# Nanobody mutants against a YCII-related domain-containing protein

The target is a YCII-related domain-containing protein from Pseudomonadota.

Target sequence: MNDYIILMLNDAPGGGDWDCYIAGLRQTGHFDGGSSIGDGVRLRKGDADQPAGLAVTGFLHVRAASIDDAKRYLAGNPDYEAGGSVEIRELPRG

Starting nanobody and first baseline, numbered sequentially: QVQLQESGGGLVQAGSSLRLACAATGSVSSILRMGWYRQAPGKQRGMVAIILSSGSIYYADSVKGRFTISRDNAKNTVYLQMNSLKPEDTATYYCHALIEFDGELFTYAESYWGQGTQVTVSS

Computed backbone of the complex, before any changes:
Amino acid sequence: MNDYIILMLNDAPGGGDWDCYIAGLRQTGHFDGGSSIGDGVRLRKGDADQPAGLAVTGFLHVRAASIDDAKRYLAGNPDYEAGGSVEIRELPRG
Amino acid sequence: QVQLQESGGGLVQAGSSLRLACAATGSVSSILRMGWYRQAPGKQRGMVAIILSSGSIYYADSVKGRFTISRDNAKNTVYLQMNSLKPEDTATYYCHALIEFDGELFTYAESYWGQGTQVTVSS
């Protein structure tokens, strides 16, 4: 089992049932948490602080056998099902 | 449930001003972002101005210096003051809010969109 992050991007039309979706993820035994993503700051040593941008709105941490297997977790995702973009990336162990 | 009520669009001549307003009503818990996108025919919807819960503000380059976003936190309302309007500003303007909700055992953000208000700028 590998670790993956699912990022909800800032183009979702809205709607859906987040409680139902998350309950389904928990029942898999392979959901390790998630959160909305709020404001932030981008920092570079020696530079003035910059806005963090608007690209992401939330994340989910899941476990799957492969990235193709991880795609099954998008079924019922409210942002994805409404036509919003999501991104799946591996979280390497090493 | 949250609803966005937009107002203030119209038809104006180039060089004129308009002020848009958008109020979030309903079960509004925590607004992470609120502001305006626009879409002209045949183009993709693009960001115009967004104010974040922190007070940070983002503007599209094409409107900097001409448009000003402001917020009344007590009313969950944002305003877009649009000065020195150009024909290129002609679009449907959509209010957007990203609102945080506490679910069981997690927190999520949900997008809400207004139905859009037309702004038309004639030469």
């Amino acid at each position: 089992m590998n670790d993956y992050i699912i990022l909800m991007l800032n183009d979702a039309p809205g709607g859906g049932d987040w409680d139902c979706y998350i309950a389904g993820l928990r029942q898999t035994g392979h959901f390790d948490g998630g959160s909305s993503i709020g404001d932030g700051v981008r920092l570079r040593k020696g530079d003035a602080d910059q806005p963090a941008g608007l690209a992401v709105t939330g994340f989910l941490h899941v476990r799957a056998a492969s990235i193709d297997d991880a795609k099954r977790y998008l079924a019922g995702n409210p942002d994805y099902e409404a036509g919003g973009s999501v991104e799946i990336r591996e979280l390497p162990r090493g | 449930q949250v609803q966005l009520q937009e107002s203030g669009g119209g038809l104006v001549q180039a060089g004129s001003s308009l002020r848009l307003a958008c109020a979030a009503t309903g079960s509004v818990s925590s607004i992470l972002r609120m502001g305006w996108y626009r879409q002209a025919p045949g183009k993709q919807r693009g960001m115009v101005a967004i104010i974040l819960s922190s007070g940070s503000i983002y503007y599209a380059d094409s409107v900097k210096g001409r448009f000003t976003i402001s917020r009344d936190n007590a009313k969950n309302t944002v305003y877009l003051q649009m000065n020195s309007l150009k024909p290129e500003d002609t679009a449907t303007y959509y209010c957007h809010a990203l609102i945080e909700f506490d679910g069981e055992l997690f927190t999520y953000a949900e997008s809400y969109w207004g139905q859009g208000t037309q702004v038309t700028v004639s030469s």

All structures and binding changes here are computed predictions, not measurements.

## S56H

Binder S56, in CDR2, hydrogen-bonds to target D39. With S56H, predicted binding is on par with the baseline. The histidine gives up that bond and rests against target P51, perhaps an even trade. The baseline stays.

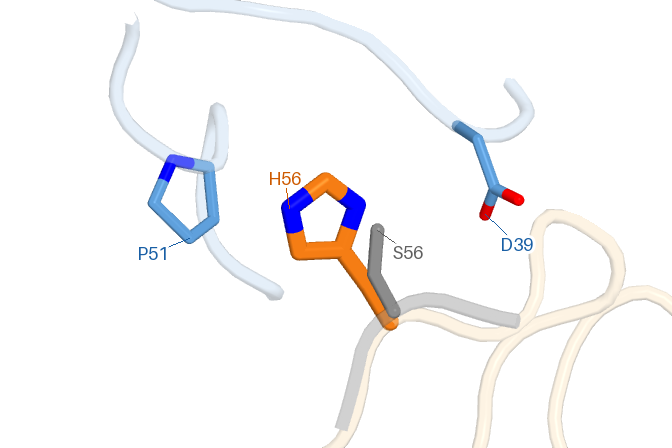
S56H near target D39 and P51, with the old side chain gray, the new one orange and target residues blue. Each close-up shows one of several predicted models, with close polar atoms joined by dashes; the description keeps to bonds found in a majority of the models.

## S54T

Binder S54, also in CDR2, lies against target D39 and hydrogen-bonds to it. S54T is predicted to make a looser partner and is dropped. The mutant cannot be placed reliably. Threonine keeps the hydroxyl, so its branching next to the backbone may be what suits this loop poorly.

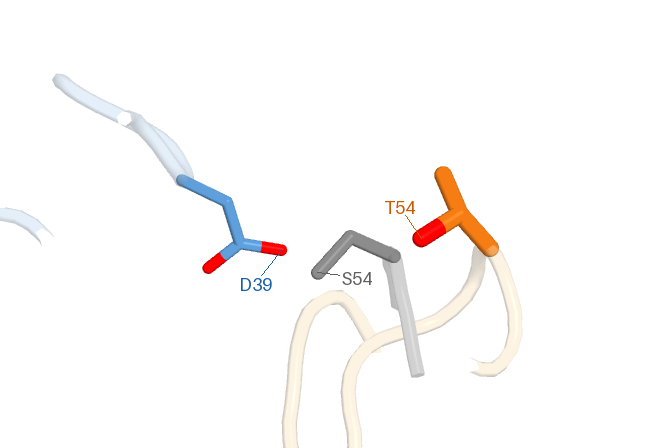
S54T beside target D39.

## Y108E

Binder Y108, in CDR3, leans on W18 in a target helix. Next to the baseline, Y108E is predicted to bind far worse and is discarded. Its position on the target is uncertain, but a carboxylate is probably a poor substitute for an aromatic ring against tryptophan.

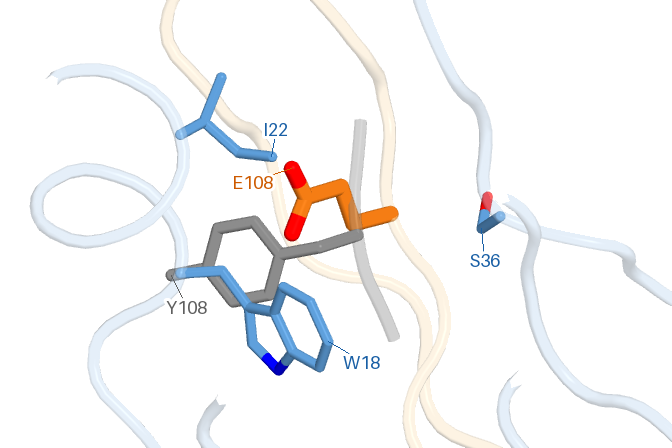
Y108E with target W18, I22 and S36.

## S54H+T107Y

Binder S54 bonds to target D39, while T107 in CDR3 pairs backbone to backbone with target strand residue S36. With S54H+T107Y, the binder is expected to bind much less tightly, so neither is kept. No dependable pose emerges. Either ring could crowd its site, and their effects cannot be separated.

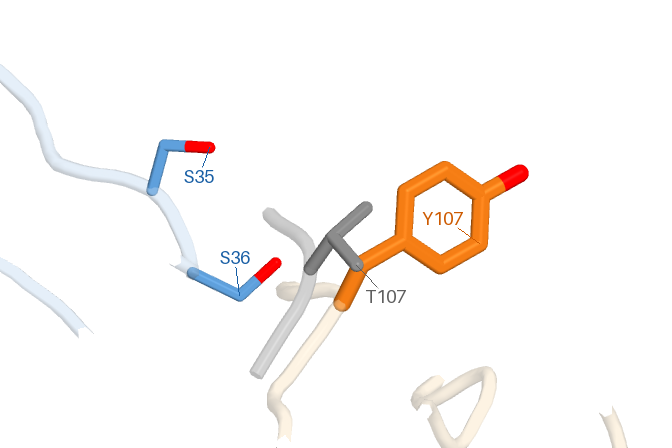
T107Y with target S35 and S36.

## S111E

Binder S111, in CDR3, only grazes the target loop from A12 to G15. S111E likely gives a poorer binder and is set aside. The binding arrangement is unresolved, though a longer, charged side chain may fit badly so near the loop's backbone.

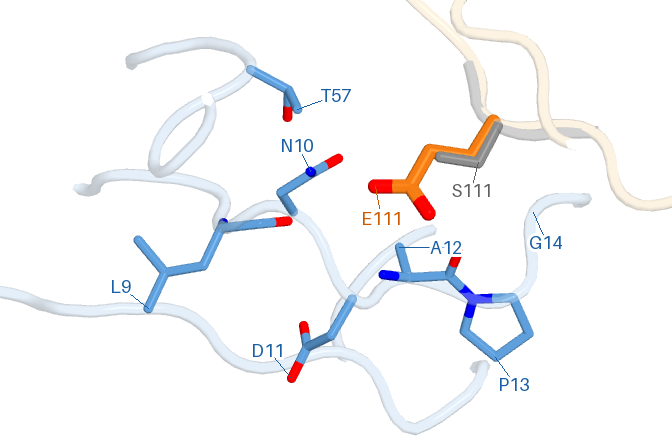
S111E overlaid on the baseline pose, with target L9 through G14 and T57.

## A109Y

Binder A109, in CDR3, makes only faint contact with target W18, S36 and T57. A109Y is predicted to make a far looser partner and is rejected. The model finds no convincing placement, which suggests that the space around this alanine cannot hold a tyrosine.

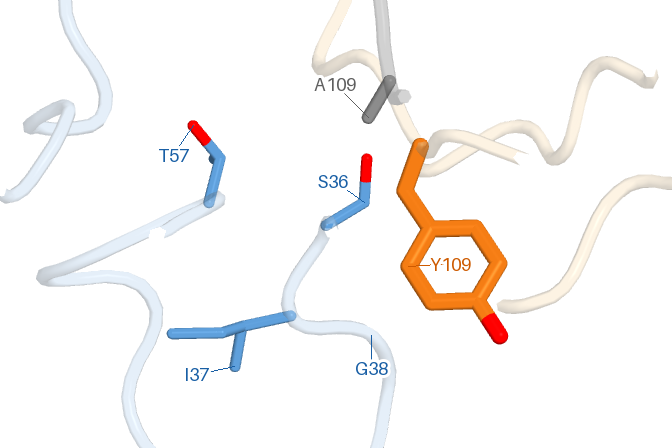
A109Y with target S36, I37, G38 and T57.

## S54A

This mutation removes the hydroxyl from binder S54, the hydrogen-bond partner of target D39. The mutant is predicted to bind about as well as the baseline, which stays. A54 still touches D39 and bonds to it through the backbone, as binder G55 and S56 now do too. The loop can apparently hold the aspartate without this hydroxyl.

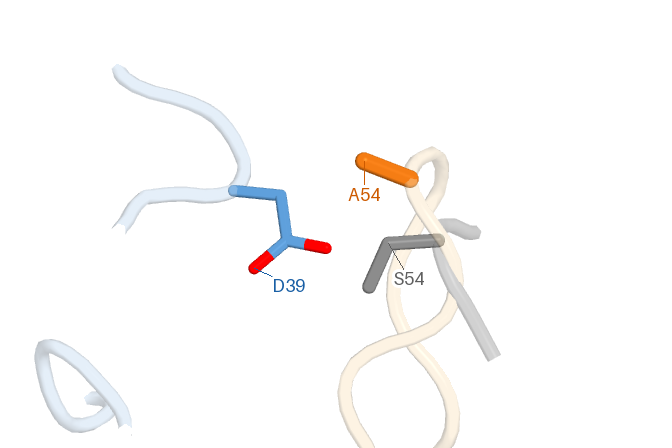
S54A beside target D39.

## L52A+E100Q

Binder L52, in CDR2, contacts target D39 and L54, and E100 in CDR3 hydrogen-bonds to target S36. With L52A+E100Q, the binder is expected to bind more tightly, and this becomes the baseline.

A52 touches only D39, Q100 keeps the S36 bond, and binder Y58 gains a hydrogen bond to D39. The smaller residue may give D39 room, while glutamine removes a negative charge facing an acidic target. Neither mutation can be credited alone.

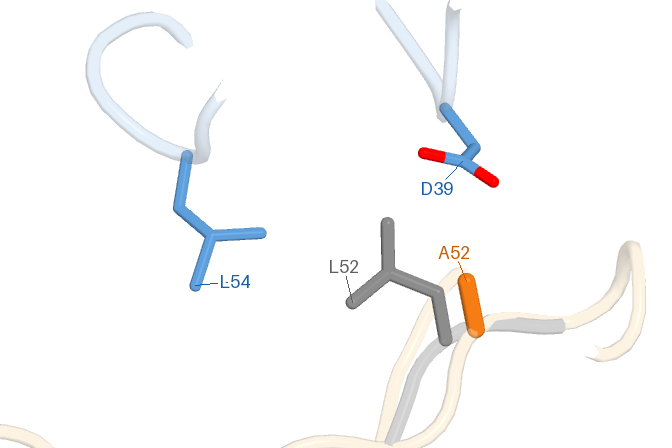
L52A with target D39 and L54.

## S54R

In the new baseline, binder S54 still touches and hydrogen-bonds to target D39. S54R likely gives a better binder and is carried forward.

R54 lies against D39 and bonds to it through the backbone. Elsewhere, binder S111 gains a bond to the backbone of target A12, and Y58 loses its bond to D39. No salt bridge appears, so the contacts do not clearly explain the gain. General attraction to the acidic surface may help, and arginine, unlike threonine, is unbranched near the backbone.

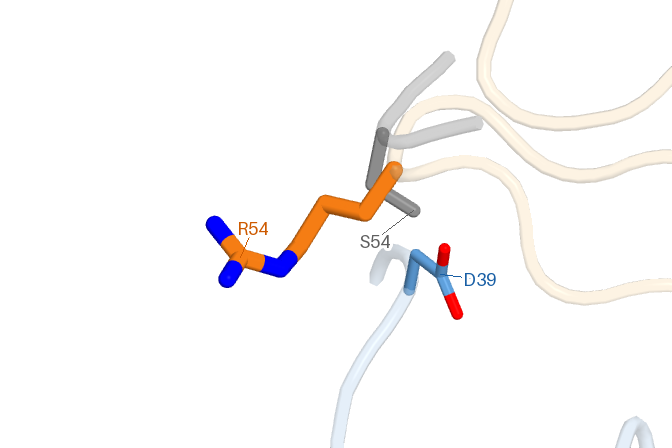
S54R beside target D39.

## R33L+E110P

Binder R33, in CDR1, hydrogen-bonds to target N10 and the backbone of L54 and V56, and rests on L54. E110, in CDR3, brushes target G15, G16 and W18. R33L+E110P is predicted to make a much looser partner and is dropped.

The pose is left in doubt. Leucine cannot form arginine's side-chain bonds, and proline may distort CDR3, so either could be responsible.

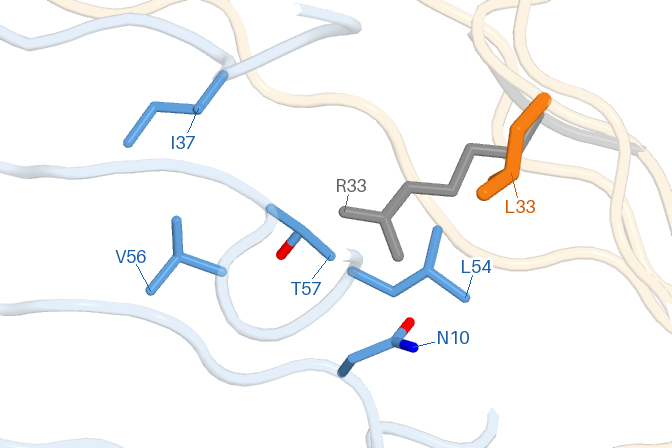
R33L overlaid on the baseline pose, with target N10, I37, L54, V56 and T57.

## Y58K+A109V

Binder Y58, in CDR2, covers target P51, G53 and L54 and bonds to the G53 backbone. A109 sits at the fringe of target W18, S36 and T57. Next to the baseline, Y58K+A109V is predicted to bind far worse, and both are discarded.

No trustworthy complex results. Lysine lacks a flat ring to lay on the loop, and valine may crowd position 109, as tyrosine seemed to. The share of each is unknown.

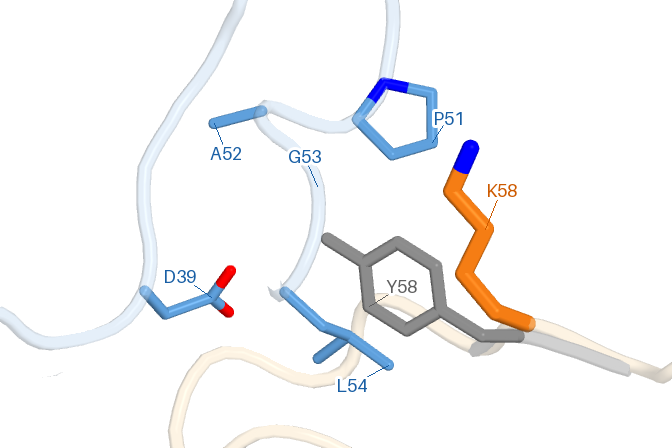
Y58K overlaid on the baseline pose, with target D39 and P51 through L54.

## F106K

Binder F106, in CDR3, nestles among target W18, I22, F31, G34 and L60. With F106K, the binder is expected to bind much less tightly, and the baseline stays. The mutant has no well-defined placement. Burying a charge in this largely hydrophobic pocket is probably costly.

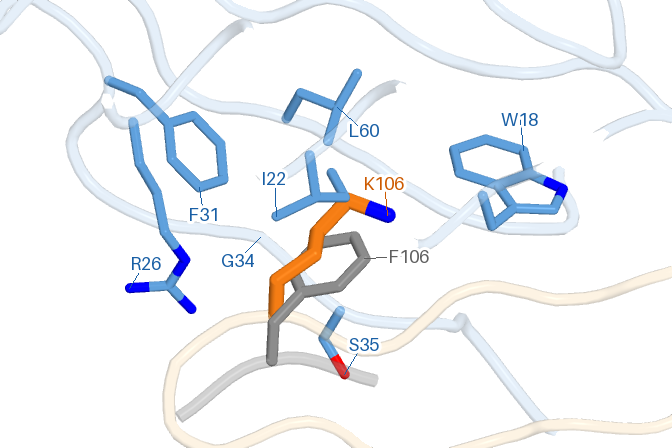
F106K overlaid on the baseline pose, with target W18, I22, R26, F31, G34, S35 and L60.

## L32F

Binder L32, in CDR1, sits against target G38. L32F likely gives a far poorer binder and is not kept.

F32 still touches G38, but the pose shifts. Binder R33 loses its bonds to target N10, L54 and V56, instead forming a salt bridge with D39 and a bond to the target's A52 backbone. The larger ring seems to push R33 out of its network, and the new contacts do not appear to compensate.

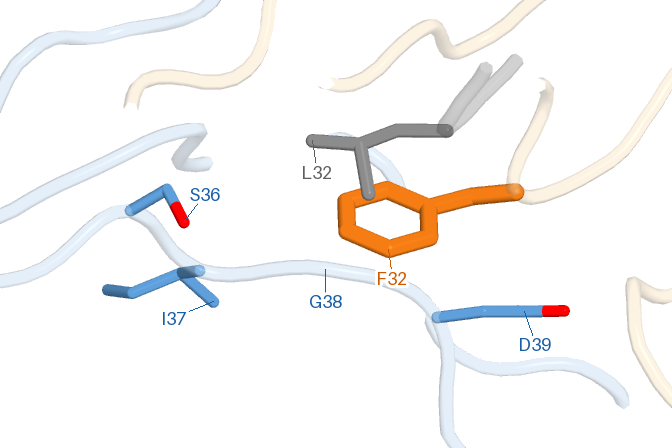
L32F with target S36 through D39.

## R33S

Binder R33 ties together target N10 and the backbone of L54 and V56. R33S is predicted to make a far looser partner and is rejected. No reliable pose is found. Serine is polar but probably too short to span these partners, and this single mutation points to the arginine itself as important.

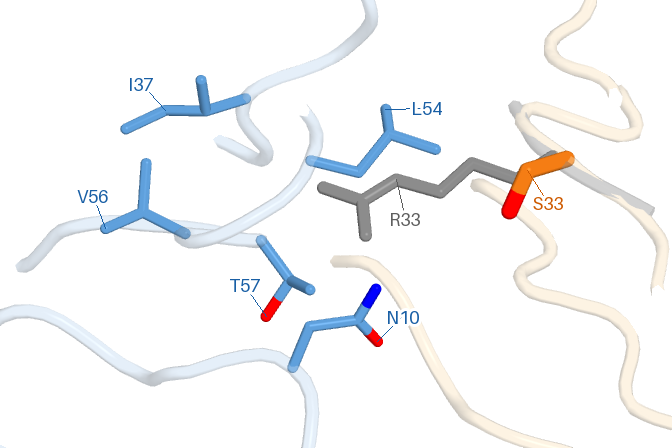
R33S with target N10, I37, L54, V56 and T57.

## Y108E+S111E

Binder Y108 rests on target W18, and S111 now bonds to the backbone of target A12. Next to the baseline, Y108E+S111E is predicted to bind far worse and is dropped. The placement is again uncertain. Each mutation was unfavorable alone in the starting design, and together they likely disrupt both contacts while adding negative charge near an acidic target.

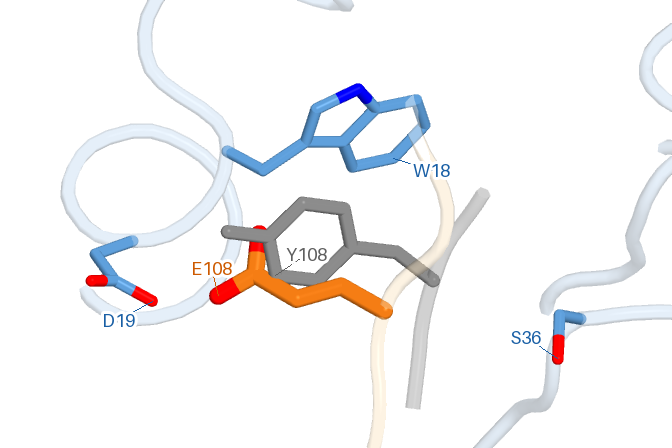
Y108E overlaid on the baseline pose, with target W18, D19 and S36.

## F106T

Binder F106 fills the pocket formed by target W18, I22, F31, G34 and L60. With F106T, the binder is expected to bind more tightly, and this becomes the baseline.

T106 loses W18 and L60, keeps I22, F31 and G34, and adds hydrogen bonds to the backbone of target G34 and S35. Binder E104 now lies against target R26 and loses its backbone bond to it. Threonine seems to suit both sides of the pocket, offering a methyl to the hydrophobic wall and a hydroxyl to the strand, without lysine's length or charge.

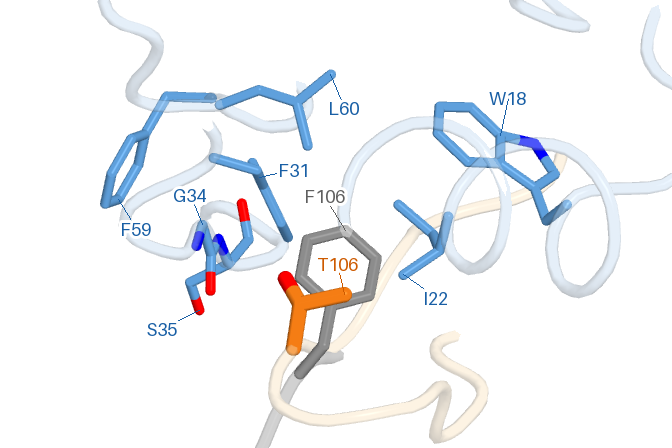
F106T with target W18, I22, F31, G34, S35, F59 and L60.

## The resulting design

The best design carries L52A+S54R+E100Q+F106T. It is predicted to bind far better than the start, with a confidently modelled interface.

Final sequence: QVQLQESGGGLVQAGSSLRLACAATGSVSSILRMGWYRQAPGKQRGMVAIIASRGSIYYADSVKGRFTISRDNAKNTVYLQMNSLKPEDTATYYCHALIQFDGELTTYAESYWGQGTQVTVSS

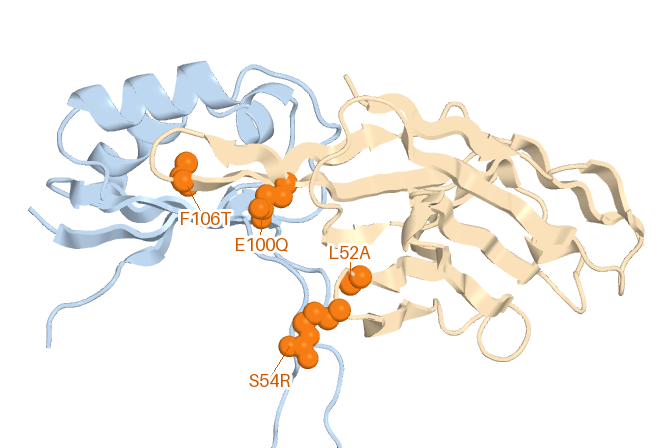
The final complex, with the target pale blue, the binder pale orange and side chains that differ from the start as orange spheres.

## What the predictions favor

In CDR1, the predictions favor arginine at binder 33, reaching target N10 and the L54 and V56 backbone, with leucine beside it at 32. In CDR2, backbone groups at 54 to 56 hold target D39, while I50 and Y58 cover target L54. Arginine is the preferred residue at 54, and alanine at 52 is supported only together with Q100.

In CDR3, T106, T107 and Q100 bond along the target strand from G34 to S36, and position 106 does best with a compact, uncharged side chain that can both pack and hydrogen-bond. The aromatic Y108 meets target W18, the small S111 bonds to A12, and E104 forms a salt bridge with R26.

The predictions argue against shortening R33, bulky rings at 32 or 109, threonine at 54, lysine at 106, and glutamate at 108 or 111. Even lightly contacting positions such as 109 may have little room to spare.